Reshaping a nanobody against a nuclease-like protein

The target is a nuclease-like protein from Palleronia: MLYTLICTLWSNTGKLARGRLKMWLKRPIALACLCLMVSCGPEGERVDPASIRVIDGDTIKLSGERLRLIGYDTPEASEPRCMGEKRKARIATRRLEDLLASGEVVRLARTGERDRYDRGLARLFIGASDVAELMVNEGLARTYNGGRRRAWC

The starting binder is a nanobody, numbered sequentially along its chain: QVQLVESGGGLVQAGGSLRLSCAASGRTFSLKVMGWFRQAPGKEREFVAAIILISGWAYYADSVKGRFTISRDNAKNTVYLQMNSLKPEDTAVYYCAAFSGGPLDDDDDFFEYWGQGTQVTVSS

Here is the predicted structure of the unmutated complex.
Amino acid sequence: MLYTLICTLWSNTGKLARGRLKMWLKRPIALACLCLMVSCGPEGERVDPASIRVIDGDTIKLSGERLRLIGYDTPEASEPRCMGEKRKARIATRRLEDLLASGEVVRLARTGERDRYDRGLARLFIGASDVAELMVNEGLARTYNGGRRRAWC
Amino acid sequence: QVQLVESGGGLVQAGGSLRLSCAASGRTFSLKVMGWFRQAPGKEREFVAAIILISGWAYYADSVKGRFTISRDNAKNTVYLQMNSLKPEDTAVYYCAAFSGGPLDDDDDFFEYWGQGTQVTVSS
């Protein structure tokens, strides 16, 4: 519905009202259209990428909190079952580190839930990219929405 | 399946340059990552460089960073390793490797393909 977008237009016209108050007050429809274009923002809260420590390709630490990045699964970095898994895990980890160092805006969309390992569940966005989709598309991860994980060997 | 064929190895003086090529054939559309490893006699095979084929993002071992450049030509299913400022310790057999991506609808979970290797010898 478009009803919630109308209210945001008024907050943006505060500067315009100083010199043109009477004219803008007579054209509320045009102001509502401008607010509709402004109110579509990306999901998640902005975070400082320098405050994020990468644990592996799908796990980060932010201010002491472990976060599982949902929607994808990467090979295990700490106890790989074979050299192939170890190699891919290293690449996936470095890729995530480089994405965070890219200078793009970083956003974290938390679900509010935690897994059985007491990690917060979240999606990570870097610029316009959903990291889950990017990692899967680049061949560093598999789509994962819960359930049994497949071996990497 | 996928076959990888390296070329461009040889003998070169220290400080010189060499360009390796790796041509992939077969089911190449399933490949997501390609790279180079090397093995000197009596040593373990070590990572040199990798490139993500769709994005072109590249990753290098610290020992070659700044001297080596990996690149790809997706139209030719070929990956290159430009090796500059070569040192005697770069002497090794260089292997091309390729990895399939994550879950594809019809692919196995993980494949790792290797070439036969090409010798690079750097003389002092």

All structures here are computed, and every verdict on binding is a prediction from a modelled interface, not a measurement.

The first step makes two changes to the binder, Ser55→Trp in CDR2 and Phe110→Leu in CDR3. Ser55 hydrogen-bonds to the target's Glu138, and Phe110 rests against its Lys88 and Trp152. The double mutation is predicted to compromise affinity severely. No reliable bound arrangement emerges. Losing a hydroxyl and losing an aromatic ring are both plausible causes, and the starting design remains the template for further changes.

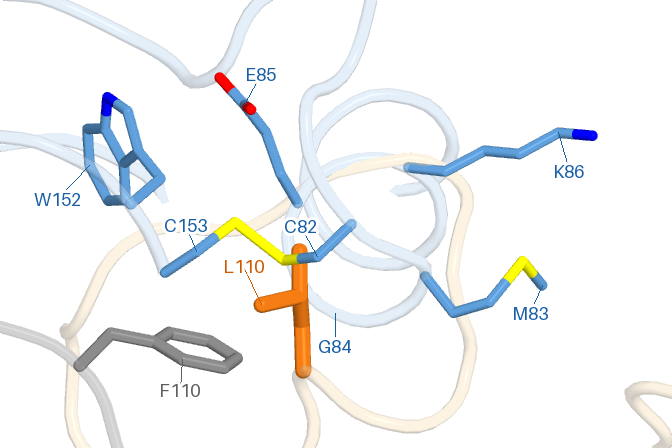
Phe110→Leu, overlaid on the earlier pose near Gly84 and Trp152, with the old side chain gray, the new one orange and target residues blue. Each close-up shows one of several predicted models, with close polar atoms joined by dashes; a bond that most other predictions lack is treated as absent in the text.

Next come Lys32→Ile in CDR1 and Gly101→Asn in CDR3. Lys32 lies against the target's Glu138 and Gly139, while Gly101 just grazes Gly139. For predicted binding, the pair is harmful. The binder shifts, Ile32 keeps only Gly139, and Asn101 merely brushes the target's Lys88. Removing a positive charge beside a glutamate may be part of the cost.

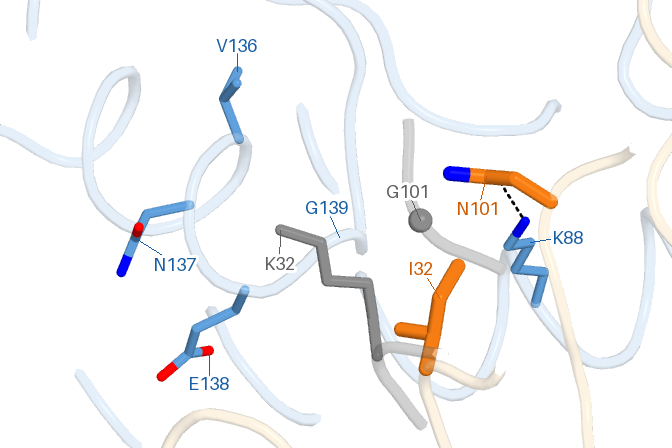
Lys32→Ile and Gly101→Asn, with target Lys88, Glu138 and Gly139.

Ile52→Tyr alters a CDR2 residue that sits against the target's Glu138 and Leu140. Assuming the binder acquires this change, the complex is expected to be much less stable. The variant cannot be placed with confidence, perhaps because the ring needs more room than this site offers.

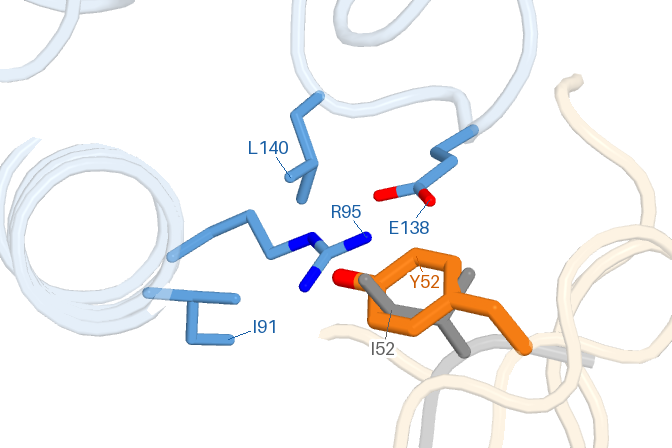
Ile52→Tyr, with target Ile91, Arg95, Glu138 and Leu140.

The following step pairs Val33→Leu in CDR1 with Leu104→Ile in CDR3. Val33 only skims the target's Ile91, Glu138 and Leu140, and Leu104 has no lasting contact. The variant is predicted to leave the nanobody better able to bind, and it becomes the template. In a shifted pose, Leu33 meets the target's Gly139 and Ile104 meets Lys88 and Trp152. The binder's Trp57 and Tyr59 also gain Ile91, and its Phe47 gains Arg87. This added packing seems to outweigh losses that include the binder's Glu112 salt bridge to Arg87.

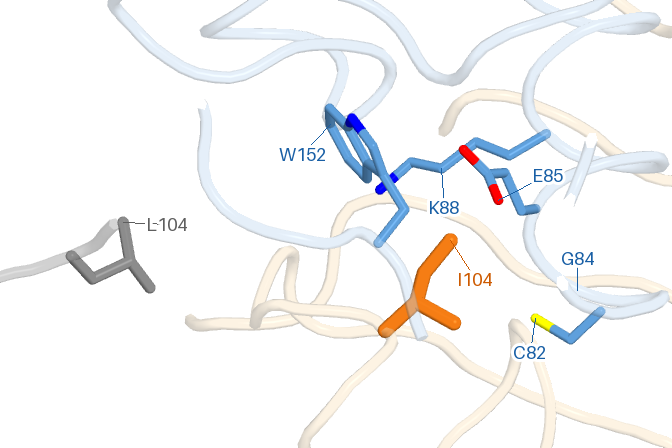
Leu104→Ile, with the old binder overlaid on the new pose near target Lys88 and Trp152.

Ile52→Val is then combined with Pro103→Ala in CDR3. Ile52 contacts the target's Glu138 and Leu140, while Pro103 lightly touches Arg142 and Arg150. The model predicts impaired binding. Val52 keeps the same partners, but Ala103 makes no consistent contact, and the binder moves, losing the packing of Leu33 and Phe47. A less well filled site at 52 or a floppier loop without proline could be responsible.

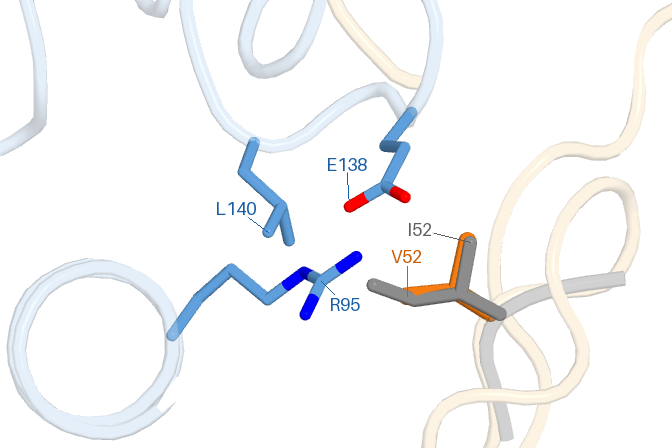
Ile52→Val, with target Arg95, Glu138 and Leu140.

Tyr59→Arg replaces a CDR2 ring lying on the target's Ile91 and Arg94. Computed affinity decreases relative to the template. Arg59 retains Ile91 but loses Arg94, and the shifted binder gives up several CDR1 contacts. Placing a positive charge beside an arginine-rich helix probably makes matters worse than losing the ring alone would.

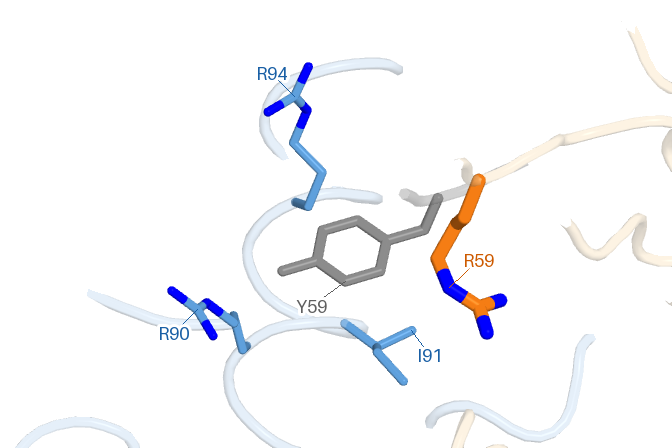
Tyr59→Arg, with target Arg90, Ile91 and Arg94.

The next changes are Ile54→Val in CDR2 and Phe99→Leu in CDR3. In this template, Ile54 grazes the target's Glu138, and Phe99 leans on Lys88 and Gly139. The double mutation is predicted to weaken affinity sharply. Val54 packs against Glu138, but Leu99 holds only Lys88, and a shift costs the contacts of the binder's Leu33 and Phe47. Leucine may offer too little surface to replace the ring, with no other attraction to compensate.

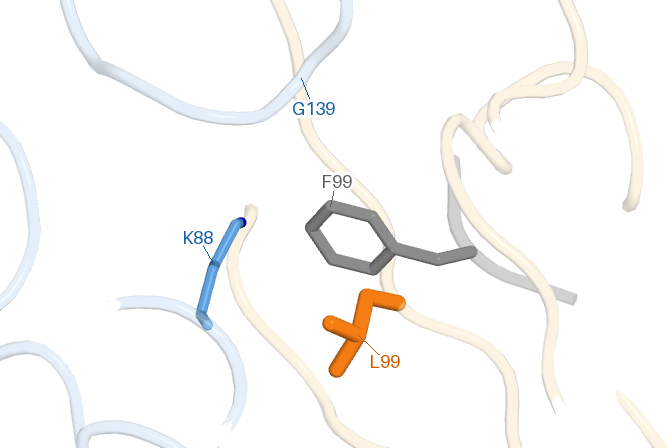
Phe99→Leu, with target Lys88 and Gly139.

Trp57→Phe concerns a CDR2 residue that covers the target's Ile91, Arg94, Arg95 and Asp98 and hydrogen-bonds to Asp98. For modelled binding, the change is beneficial, and it is carried forward. Phe57 still lies on Arg94, Arg95 and Asp98, though it cannot form the hydrogen bond. The binder's Ile52 now reaches Arg95, and its Lys32 switches its backbone partner on the target from Val136 to Asn137. The smaller ring may let the loop settle more closely on the helix.

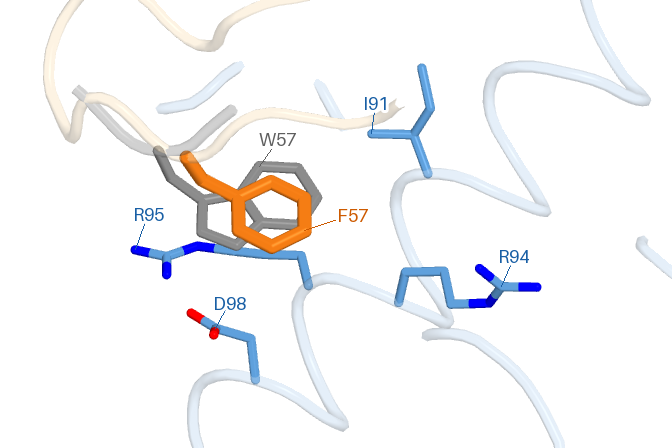
Trp57→Phe, with target Ile91, Arg94, Arg95 and Asp98.

Leu33→Thr is now tried together with Phe99→Leu. Both existing residues touch the target's Gly139, and Phe99 also touches Lys88. Should the binder acquire both changes, the complex is expected to be far less stable. Neither new side chain keeps a dependable contact, and the displaced binder loses the packing of Lys32 on Glu138 and Gly139. Leu99 is common to two large declines, which makes it a suspect, although it is never tested alone.

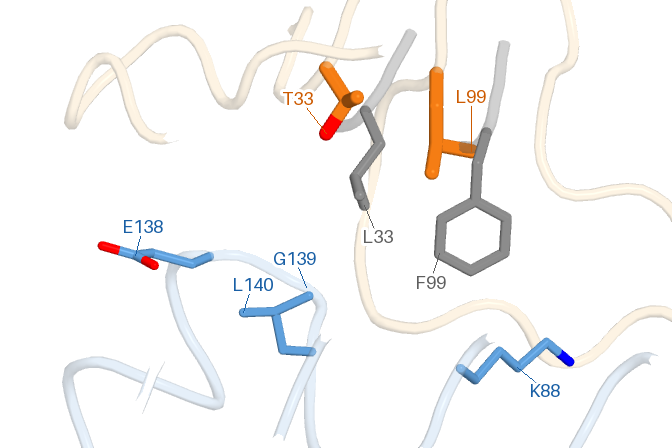
Leu33→Thr and Phe99→Leu, with target Lys88, Glu138, Gly139 and Leu140.

Lys32→Tyr replaces the binder residue that hydrogen-bonds to the backbone of the target's Asn137 and lies along Glu138 and Gly139. The variant is predicted to be much less able to bind. It yields no trustworthy pose. A rigid, neutral ring probably cannot imitate a flexible chain whose charged tip reaches a backbone carbonyl.

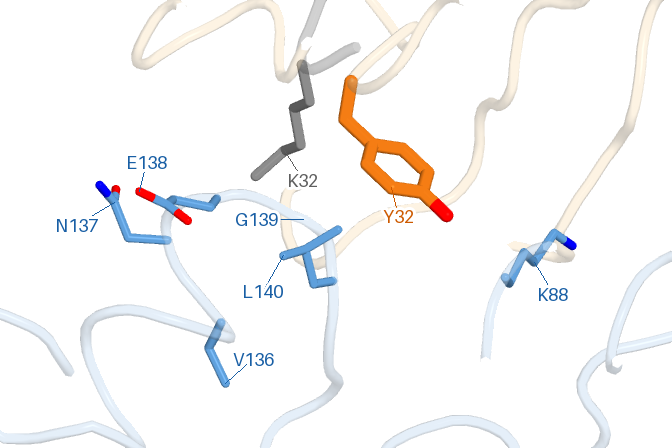
Lys32→Tyr, with target Asn137, Glu138 and Gly139.

Ser55→Gly and Phe110→Ile follow. Ser55 still bonds to the target's Glu138, while Phe110 now nestles among Gly84, Arg87, Lys88 and Ile91. The model indicates greatly impaired binding. Again no convincing complex forms. As in the first step, the hydroxyl and the ring disappear together, so their contributions cannot be separated.

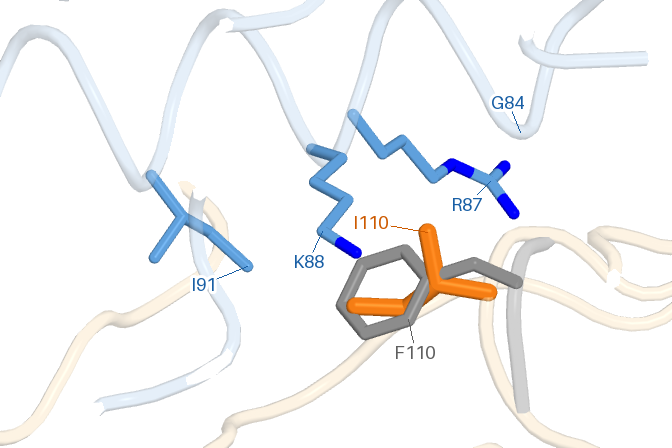
Phe110→Ile, with target Gly84, Arg87, Lys88 and Ile91.

The next step joins Leu33→Ala to Phe99→Asp. Leu33 rests on the target's Gly139, and Phe99 on Lys88 and Gly139. Predicted affinity increases, and this variant becomes the template. Ala33 makes no regular contact, but Asp99 forms a salt bridge with Lys88. The binder's Ile104 also gains packing on Cys82 and a backbone-to-backbone hydrogen bond with Trp152. Charge pairing plausibly supplies what leucine at 99 could not, although alanine may help too.

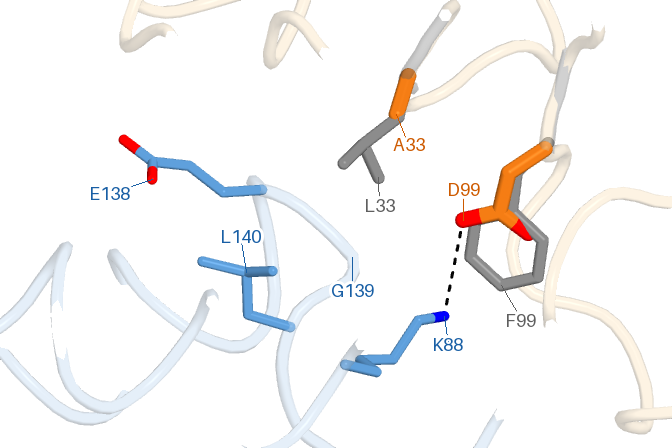
Phe99→Asp and Leu33→Ala, with target Lys88, Glu138, Gly139 and Leu140.

Phe57→Asn is paired with Ile104→Met. In this template Phe57 spans the target's Ile91, Arg94, Arg95 and Asp98, while Ile104 touches Cys82, Gly84 and Trp152 and has its backbone bond to Trp152. The double mutation is predicted to undermine affinity badly. No credible binding arrangement results. Asparagine lacks the ring's broad face and methionine lacks isoleucine's compact branch, so either patch may be disrupted.

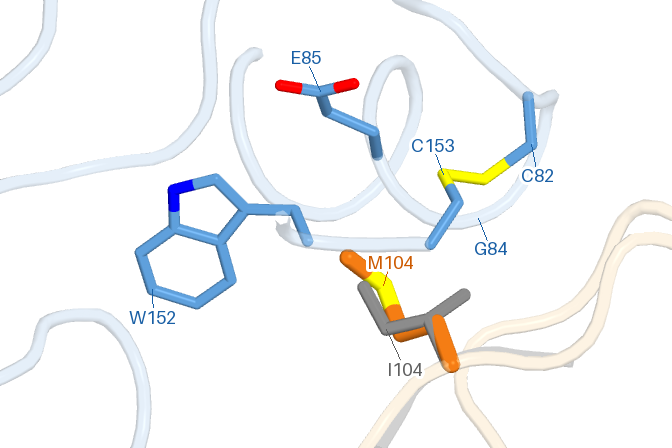
Ile104→Met, with target Cys82, Gly84 and Trp152.

Tyr59→Leu comes with Asp106→Glu in CDR3. Tyr59 lies on the target's Ile91 and Arg94, and Asp106 on Cys82. For computed binding, the combination is very harmful. Leu59 keeps both partners, but Glu106 lets go of Cys82. The binder's Phe47 and Asp109 lose their packing on Arg87, while its Asp108 gains Met83 and Gly84. The longer acid may disturb CDR3, though these contacts do not readily explain so large a decline.

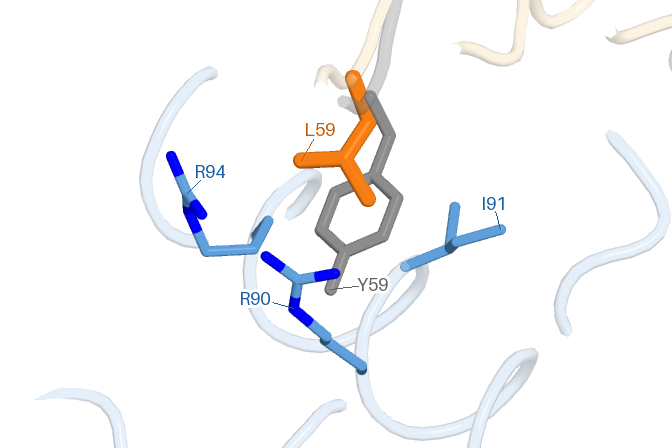
Tyr59→Leu, with target Arg90, Ile91 and Arg94.

Ile54→Gly and Ile104→Asn replace two branched side chains, the first now against the target's Glu138 and the second against Cys82, Gly84 and Trp152. With these changes, the complex is expected to be much less stable. The pose moves, Gly54 has no persistent contact, and Asn104 only brushes Arg150, with the backbone bond to Trp152 gone. Losing nonpolar packing at separate parts of the interface is the likely reason.

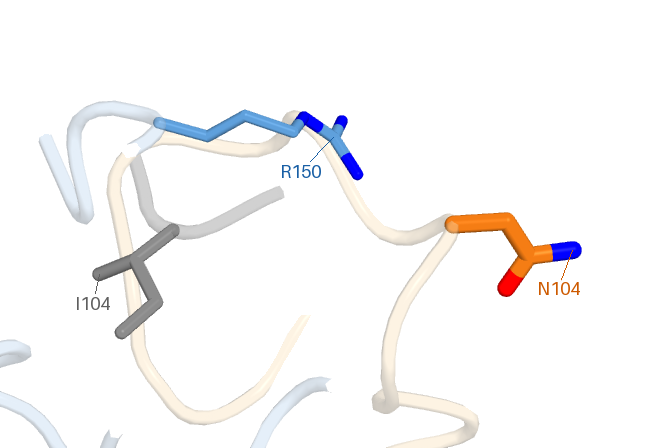
Ile104→Asn, with the old binder overlaid on the new pose near target Arg150.

Phe57→Trp is then tried with Phe110→Glu. Phe57 covers the target's Ile91, Arg94, Arg95 and Asp98, and Phe110 contacts Gly84, Arg87, Lys88 and Ile91. The variant is predicted to be less able to bind. Trp57 restores the hydrogen bond to Asp98, and Glu110 forms a salt bridge with Arg87 but loses Gly84 and Ile91. The binder's Phe47, Ile52 and Tyr59 also lose packing. The new polar bonds apparently fail to repay this, in keeping with the earlier preference for phenylalanine at 57.

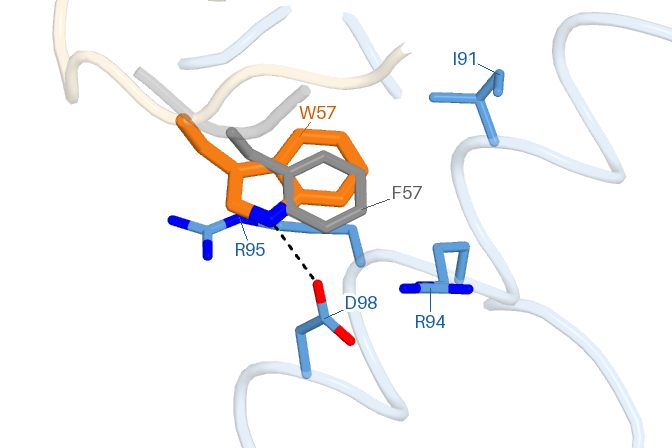
Phe57→Trp, with target Ile91, Arg94, Arg95 and Asp98.

Lys32→Arg is combined with Asp109→Tyr in CDR3. Lys32 bonds to the backbone of the target's Asn137 and touches Glu138 and Gly139, while Asp109 forms a salt bridge with Arg87. The model predicts poorer binding. Arg32 reproduces the lysine's contacts, whereas Tyr109 only skims Gly84 and Arg87, and the binder's Ile104 loses Cys82. The missing salt bridge is the likelier cause, though neither change is isolated.

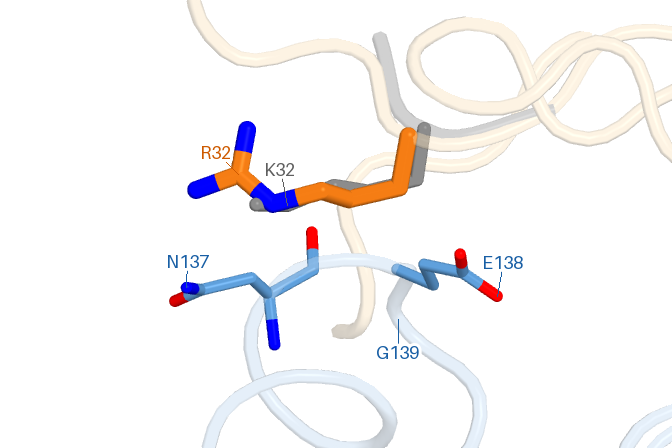
Lys32→Arg, with target Asn137, Glu138 and Gly139.

The best design overall is therefore the template produced by Leu33→Ala and Phe99→Asp. It differs from the start by Val33→Ala, Trp57→Phe, Phe99→Asp and Leu104→Ile, and is predicted to bind far better, through a confidently modelled interface.

Its sequence is: QVQLVESGGGLVQAGGSLRLSCAASGRTFSLKAMGWFRQAPGKEREFVAAIILISGFAYYADSVKGRFTISRDNAKNTVYLQMNSLKPEDTAVYYCAADSGGPIDDDDDFFEYWGQGTQVTVSS

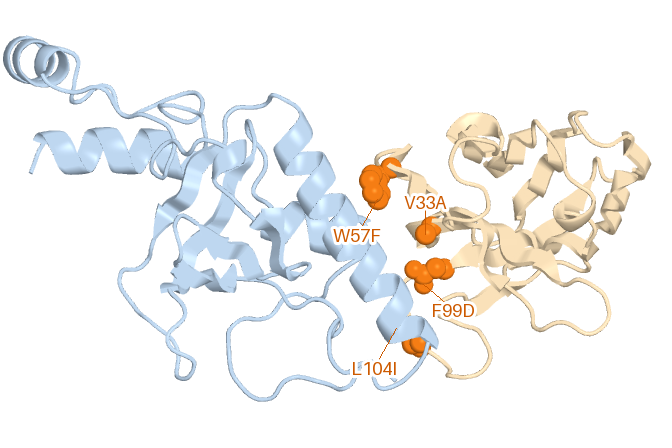
The whole final complex, with the target pale blue, the binder pale orange and side chains that differ from the start as orange spheres.

Against this target, the predictions favor a binder that combines packing with well-placed charges. Along the target's helix from Gly84 to Asp98, they favor rings at binder positions 57, 59 and 110, with phenylalanine preferred to tryptophan at 57, and aspartates at 99 and 109 to pair with Lys88 and Arg87. Around the target's Glu138, they favor lysine at 32, isoleucines at 52 and 54, and the hydroxyl of Ser55, while position 33 can be small. Beside the target's Cys82 and Trp152, they favor the binder's Ile104 and the short Asp106.

The predictions argue most directly against tyrosine at 32 or 52 and arginine at 59, each tested alone. Leucine at 99, nonaromatic residues at 110, and methionine or asparagine at 104 also look best avoided, with less certainty, because each is seen only alongside another change.